The target is a bacterial YdeI/OmpD-associated family protein.

Target sequence: MPGNVKAALAKRELMETFRARPDYQQNDYLKWIALAVGPAAKDKRLQQMLEELETGGLFKGEPWTPPTPVTRATSKP

Starting antibody Fv, with VH and VL each numbered sequentially: VH: EVQLVESGGGLVQPGGSLRLSCAASGFTSSNLDMHWVRQAPGKGLEWVAYINTYEGSIDYADSVKGRFTISADTSKNTAYLQMNSLRAEDTAVYYCSRYSFSASSPSSTEYWGQGTLVTVSS VL: DIQMTQSPSSLSASVGDRVTITCRASQAIDEYLAWYQQKPGKAPKLLIYAADLLESGVPSRFSGSGSGTDFTLTISSLQPEDFATYYCQSYRDLPTFGQGTKVEIK

All structures and binding changes here are computational predictions, and none has been confirmed by measurement.

Our model estimates that VL Tyr32 to Lys with VL Glu55 to His diminishes binding relative to the starting design, our first reference. The pair makes the light-chain loops more positive, but neither design has a reliable pose, so contacts cannot explain the drop.

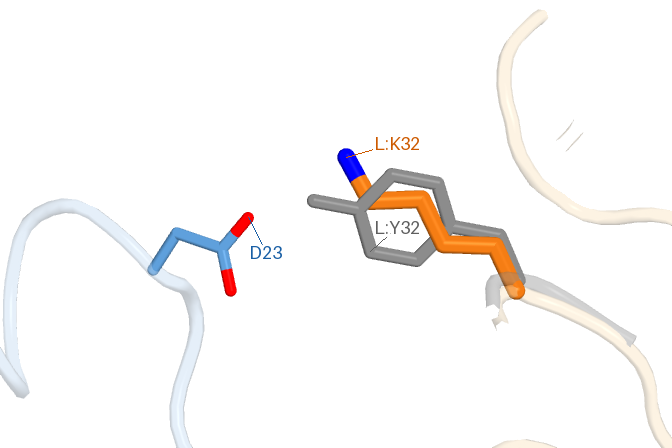
VL Tyr32 to Lys near target Asp23, with the old binder laid onto the new pose (old side chain gray, new orange, target residues blue). Dashes in these pictures mark polar contacts in a single prediction; only those that persist from model to model count as bonds in the text.

Scoring of VL Tyr32 to Lys with VL Tyr49 to Pro places the design below the reference in predicted binding. Two aromatic rings go, and a proline enters the framework beside CDR-L2, where it could strain the backbone. The pose is still uncertain.

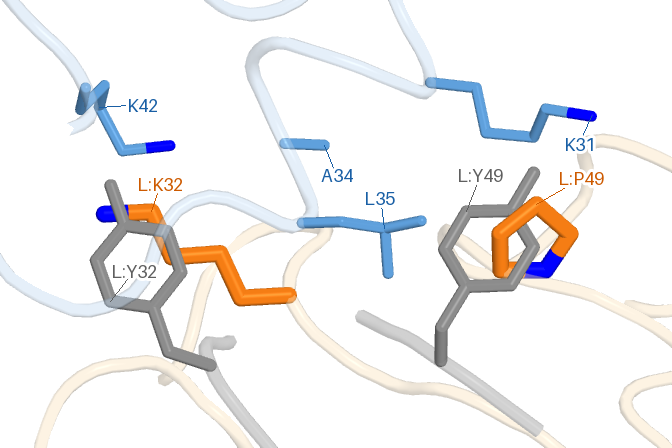
VL Tyr49 to Pro and VL Tyr32 to Lys, with target Lys31, Ala34, Leu35 and Lys42.

With VH Asp33 to Gln in place, the binder is predicted to bind worse. CDR-H1 loses a negative charge, which may matter against a target rich in lysine and arginine, though the model settles on no pose that could show this.

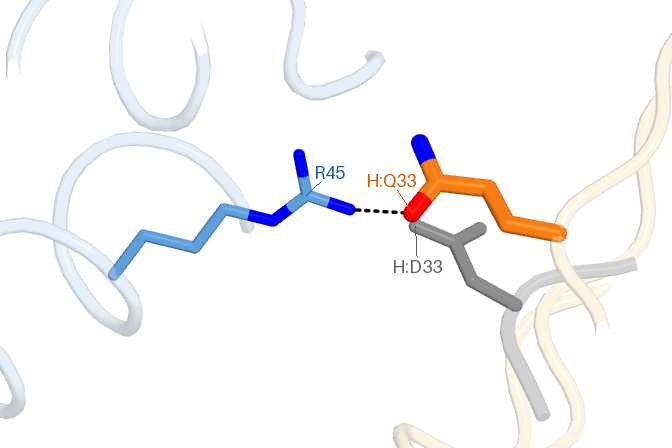
VH Asp33 to Gln, with target Arg45.

The model estimates that VH Tyr54 to Asp leaves binding about the same. Trading this CDR-H2 ring for a small acid does not resolve where the binder sits, and the starting design remains the reference.

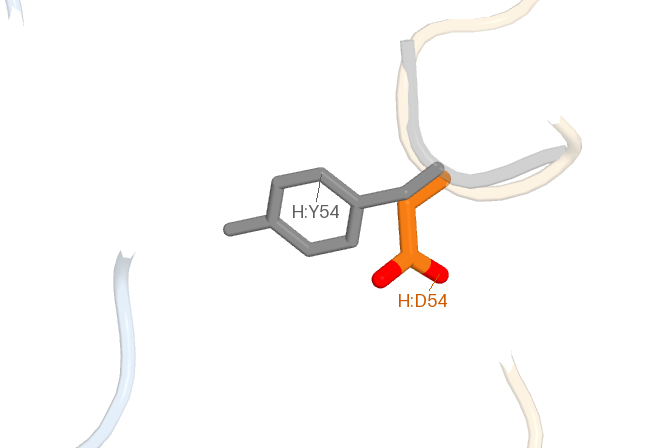
VH Tyr54 to Asp, with the old binder laid onto the new pose and no target residue close enough to draw.

Scoring puts VH Asp33 to Tyr below the reference in predicted binding, again without a dependable pose. A polar amide and an aromatic ring have now both fared worse than aspartate, which suggests that the charge is what counts here.

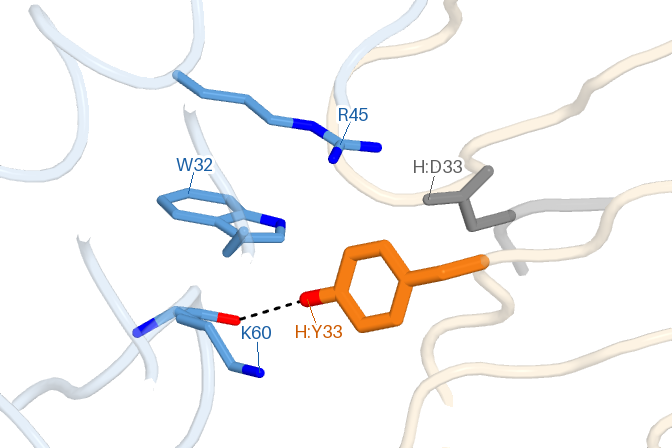
VH Asp33 to Tyr, with target Trp32, Arg45 and Lys60.

With VH His35 to Ile, the binder is expected to bind less well. A branched hydrophobic side chain replaces a polar ring at the base of CDR-H1. The pose remains unresolved, leaving the cause open.

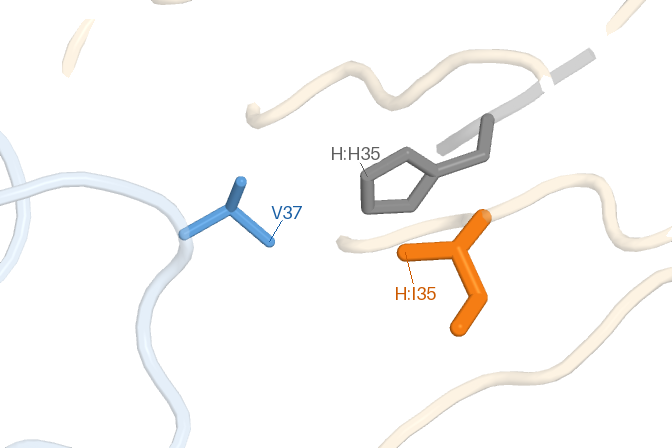
VH His35 to Ile, with target Val37.

Our model estimates that VH Ser104 to His with VL Tyr32 to Phe boosts binding greatly, and this design becomes the reference. A confident pose now appears. VL Phe32, in CDR-L1, rests against target Gly38, Pro39 and Lys42, while VH His104, in CDR-H3, makes no lasting contact. A ring without a hydroxyl may suit the nonpolar surface of these residues, but neither substitution is tested alone.

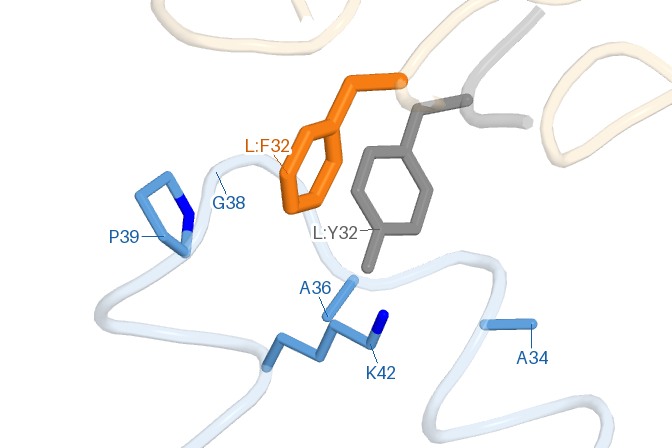
VL Tyr32 to Phe, with target Ala34, Ala36, Gly38, Pro39 and Lys42.

Scoring of VH Glu55 to Tyr with VL Tyr91 to Leu places predicted binding far below the reference. In CDR-H2, VH Glu55 forms a salt bridge with target Arg45. Tyrosine gives that up, instead packing on target Lys44 and hydrogen bonding to Gln48. In CDR-L3, VL Tyr91 hydrogen bonds to the backbone of target Ala34 and covers Leu35 through Val37. Leucine keeps Leu35 and gains a backbone hydrogen bond to target Lys42, but has no hydroxyl to offer Ala34. VL Glu31 also loses its salt bridge to Lys42, and VL Phe32 leaves Gly38 and Pro39. The lost polar contacts may outweigh the new packing.

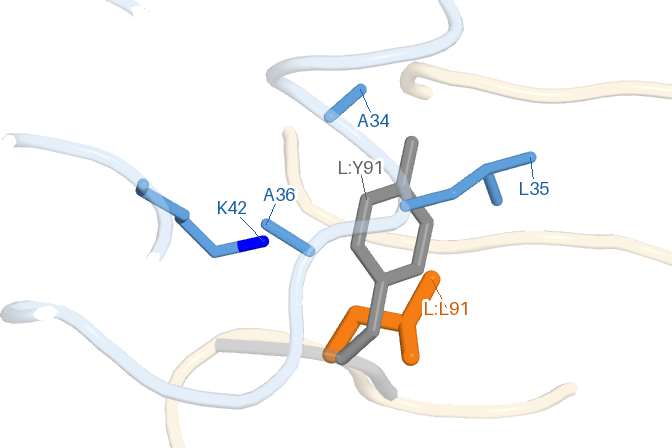
VL Tyr91 to Leu, with target Ala34, Leu35, Ala36 and Lys42 and the old binder laid onto the new pose.

With VL Phe32 to Trp and VL Glu55 to Leu, the binder is predicted to bind far worse, and no reliable pose survives. Leucine cannot reproduce the salt bridge from VL Glu55, in CDR-L2, to target Lys31, and tryptophan may be too bulky beside target Gly38 and Pro39. Either could be responsible.

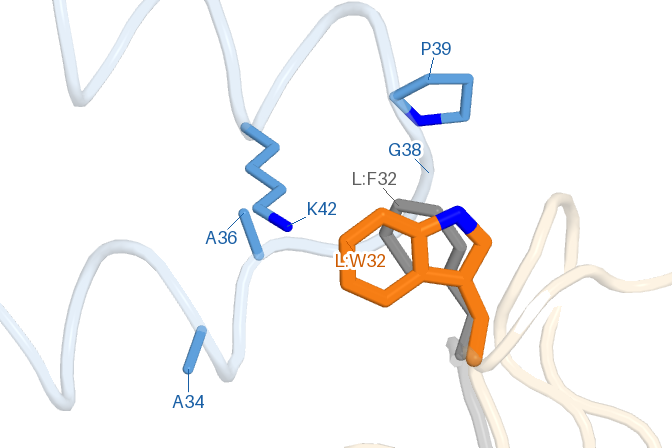
VL Phe32 to Trp laid onto the reference pose, with target Ala34, Ala36, Gly38, Pro39 and Lys42.

The model estimates that VL Ser56 to Ala with VL Asp93 to Thr makes little difference to binding, so the reference stands. Before and after, the first position only grazes target Lys31 and the second target Val37. Such peripheral positions appear tolerant, even of a lost charge.

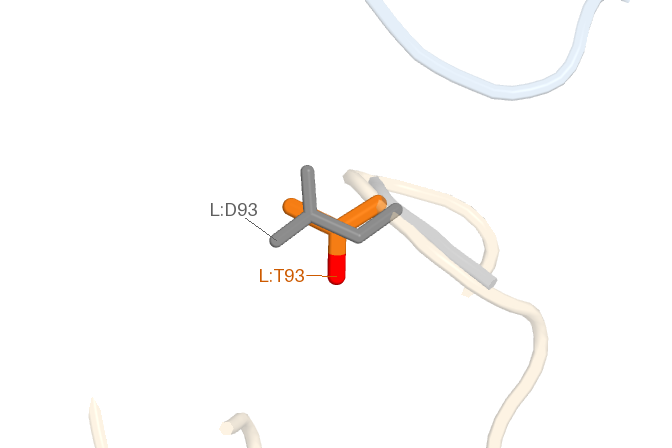
VL Asp93 to Thr, with no target residue close enough to draw.

Scoring of VL Glu31 to Met, VL Tyr49 to Asn and VL Pro95 to Phe together puts predicted binding far below the reference. The pose becomes uncertain. All three original residues touch the target: the glutamate pairs with Lys42, the framework tyrosine lies across Lys31, Ala34 and Leu35, and the proline meets Val37. Their separate shares in the loss are unknown.

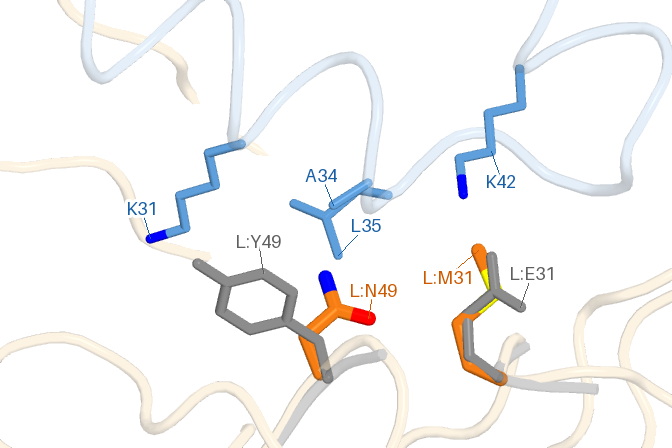
VL Tyr49 to Asn and VL Glu31 to Met laid onto the reference pose, with target Lys31, Ala34, Leu35 and Lys42.

With VH Ser108 to Gly, VL Arg92 to Leu and VL Asp93 to Ser, the binder is expected to bind much worse. In CDR-H3, glycine keeps the backbone hydrogen bond to target Lys31 but loses serine's bond to target Asp28, and it may loosen the loop. VL Leu92 trades arginine's packing on target Pro39 for a backbone bond to Gly38. VL position 93 still just brushes target Val37, making the other two substitutions likelier causes.

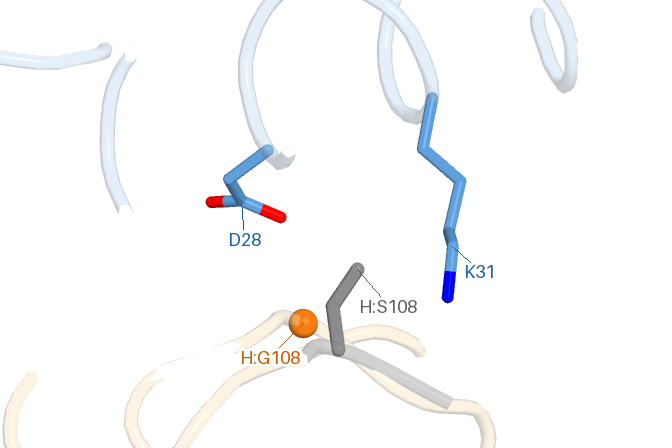
VH Ser108 to Gly, with target Asp28 and Lys31.

Our model estimates that VH Tyr99 to Trp with VL Phe32 to Lys sharply diminishes binding. The binder can no longer be placed with confidence. VH Tyr99, in CDR-H3, hydrogen bonds to target Asp28 and packs against Lys31, Trp32 and Leu35 on the same helix. Tryptophan lacks its hydroxyl and needs more room, while lysine at VL position 32 would bring a like charge near target Lys42.

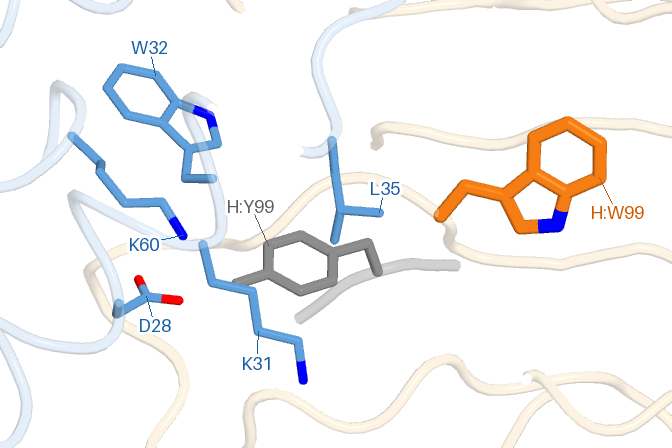
VH Tyr99 to Trp laid onto the reference pose, with target Asp28, Lys31, Trp32, Leu35 and Lys60.

Scoring places VH Asp33 to Glu level with the reference in predicted binding, and it is not carried forward. Both acids form a salt bridge with target Arg45, although VH Tyr99 loses contact with target Trp32 in the variant. Given the earlier glutamine and tyrosine results, charge seems to matter more than length here.

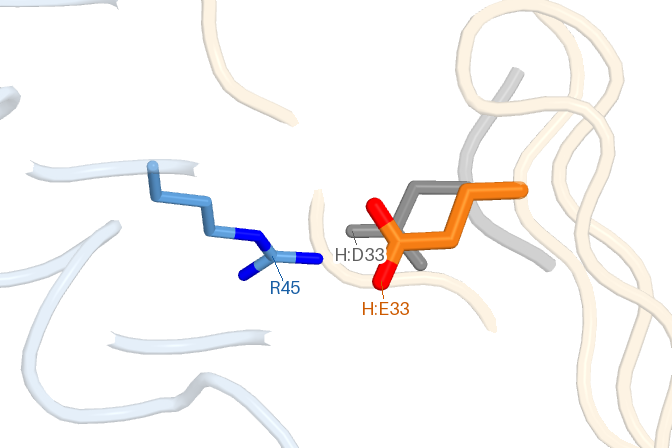
VH Asp33 to Glu, with target Arg45.

With VL Phe32 to Lys, VL Arg92 to Lys and VL Pro95 to Ala, the binder is predicted to bind far worse and has no dependable pose. The original side chains together cover target Val37, Gly38, Pro39 and Lys42, and the replacements probably fit this surface less well. Every design with lysine at VL position 32 has fallen behind, though always alongside other substitutions.

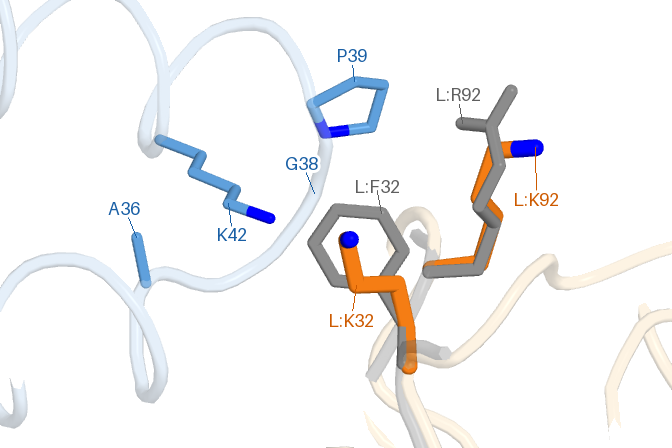
VL Phe32 to Lys and VL Arg92 to Lys laid onto the reference pose, with target Ala36, Gly38, Pro39 and Lys42.

The model estimates that VH Gly56 to Asp, VH Ala103 to Gly and VL Tyr91 to Thr together boost binding, making this the new reference. Neither VH position holds a steady target contact before or after. VL Thr91 keeps the hydrogen bond to the target Ala34 backbone and the packing on Leu35, gives up its contacts with Ala36 through Gly38, and adds a backbone bond to Lys42.

The pose shifts, bringing VH Tyr50 and VH Asp59 onto target Val37 and moving VL Phe32 from target Gly38 and Pro39 to Ala34. The salt bridge from VL Glu31 to Lys42 is lost, as in the VL Leu91 design, so that loss alone is unlikely to explain the earlier drop. Threonine differs from leucine in keeping the Ala34 bond, which may help, but the accompanying substitutions differ too.

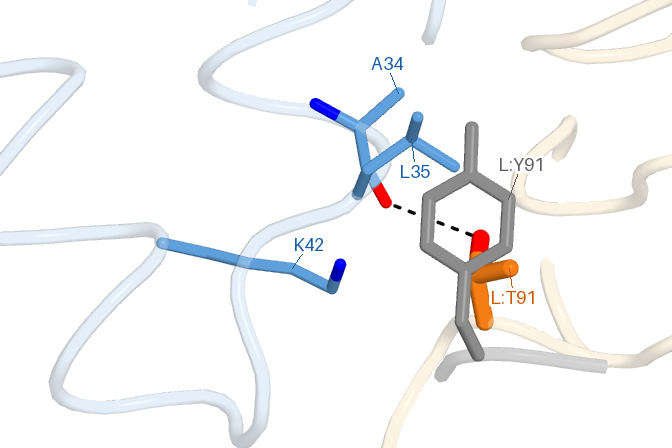
VL Tyr91 to Thr, with target Ala34, Leu35 and Lys42 and the old binder laid onto the new pose.

Scoring of VH Tyr50 to Val with VH Glu110 to Leu leaves predicted binding level with the reference, which is retained. Valine still packs on target Val37, and VH Trp47 and VH Asn52 gain contacts there, while VH Tyr54 reaches target Trp32. Target Leu35 loses its packing with VL Thr91 and its faint contact with VH position 110. The gains and losses may cancel.

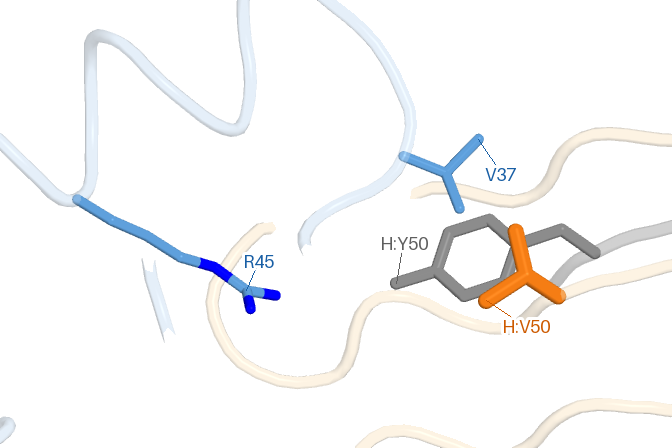
VH Tyr50 to Val, with target Val37 and Arg45.

With VH Phe101 to Val in place, the binder is predicted to bind better, and the substitution is kept. The CDR-H3 phenylalanine packs on target Phe59 and Lys60, whereas valine makes no stable contact. VH Ser108, however, gains a hydrogen bond to Lys60. Removing the ring may let that lysine reach a polar partner.

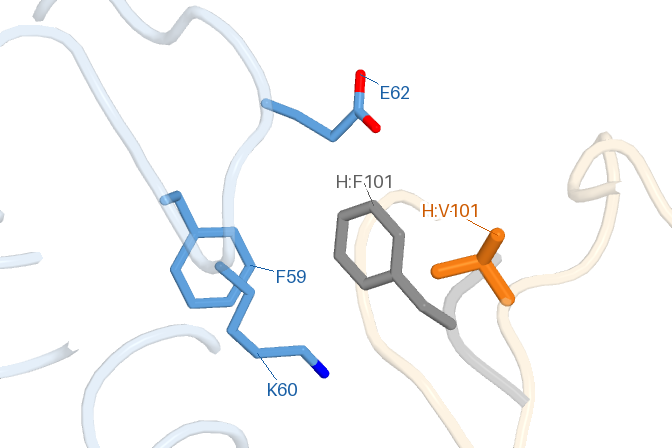
VH Phe101 to Val, with target Phe59, Lys60 and Glu62.

This last design is the best overall, with a confident interface and far better predicted binding than the start. It carries VH Gly56 to Asp, Phe101 to Val, Ala103 to Gly and Ser104 to His, plus VL Tyr32 to Phe and Tyr91 to Thr.

Final sequence: VH: EVQLVESGGGLVQPGGSLRLSCAASGFTSSNLDMHWVRQAPGKGLEWVAYINTYEDSIDYADSVKGRFTISADTSKNTAYLQMNSLRAEDTAVYYCSRYSVSGHSPSSTEYWGQGTLVTVSS VL: DIQMTQSPSSLSASVGDRVTITCRASQAIDEFLAWYQQKPGKAPKLLIYAADLLESGVPSRFSGSGSGTDFTLTISSLQPEDFATYYCQSTRDLPTFGQGTKVEIK

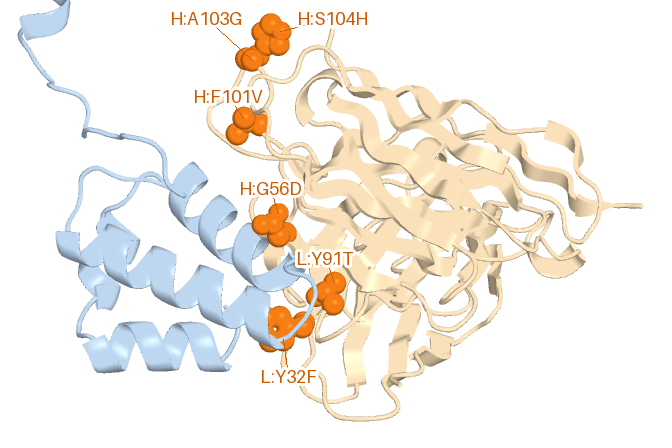
The final complex, with the target pale blue, the binder pale orange and side chains that differ from the start as orange spheres.

The predictions favor a binder that covers the target's helical face around Lys31 and the loop at Val37, with acids facing the basic residues. VH positions 33 and 55 pair with target Arg45, with either aspartate or glutamate serving at 33, and VL Glu55 pairs with target Lys31. Aromatic rings supply much of the packing: VH Tyr99 on target Lys31 and Trp32, VL Tyr49 on Lys31, and VL Phe32 on Pro2, Ala34 and Lys42. Target Val37 takes nonpolar contact from VL Pro95 and VH position 50, where valine also appears acceptable.

Small hydroxyl side chains are favored at VL position 91, bonding to the target Ala34 backbone, and at VH position 108, which reaches target Lys60 while its backbone holds Asp28 and Lys31. At VH position 101, valine is preferred to phenylalanine. The clearest thing to avoid is neutralizing VH Asp33. On the weaker evidence of combined substitutions, the predictions also disfavor removing either chain's Glu55, placing lysine or tryptophan at VL position 32, and replacing VL Tyr49, VL Pro95, VH Tyr99 or VH Ser108.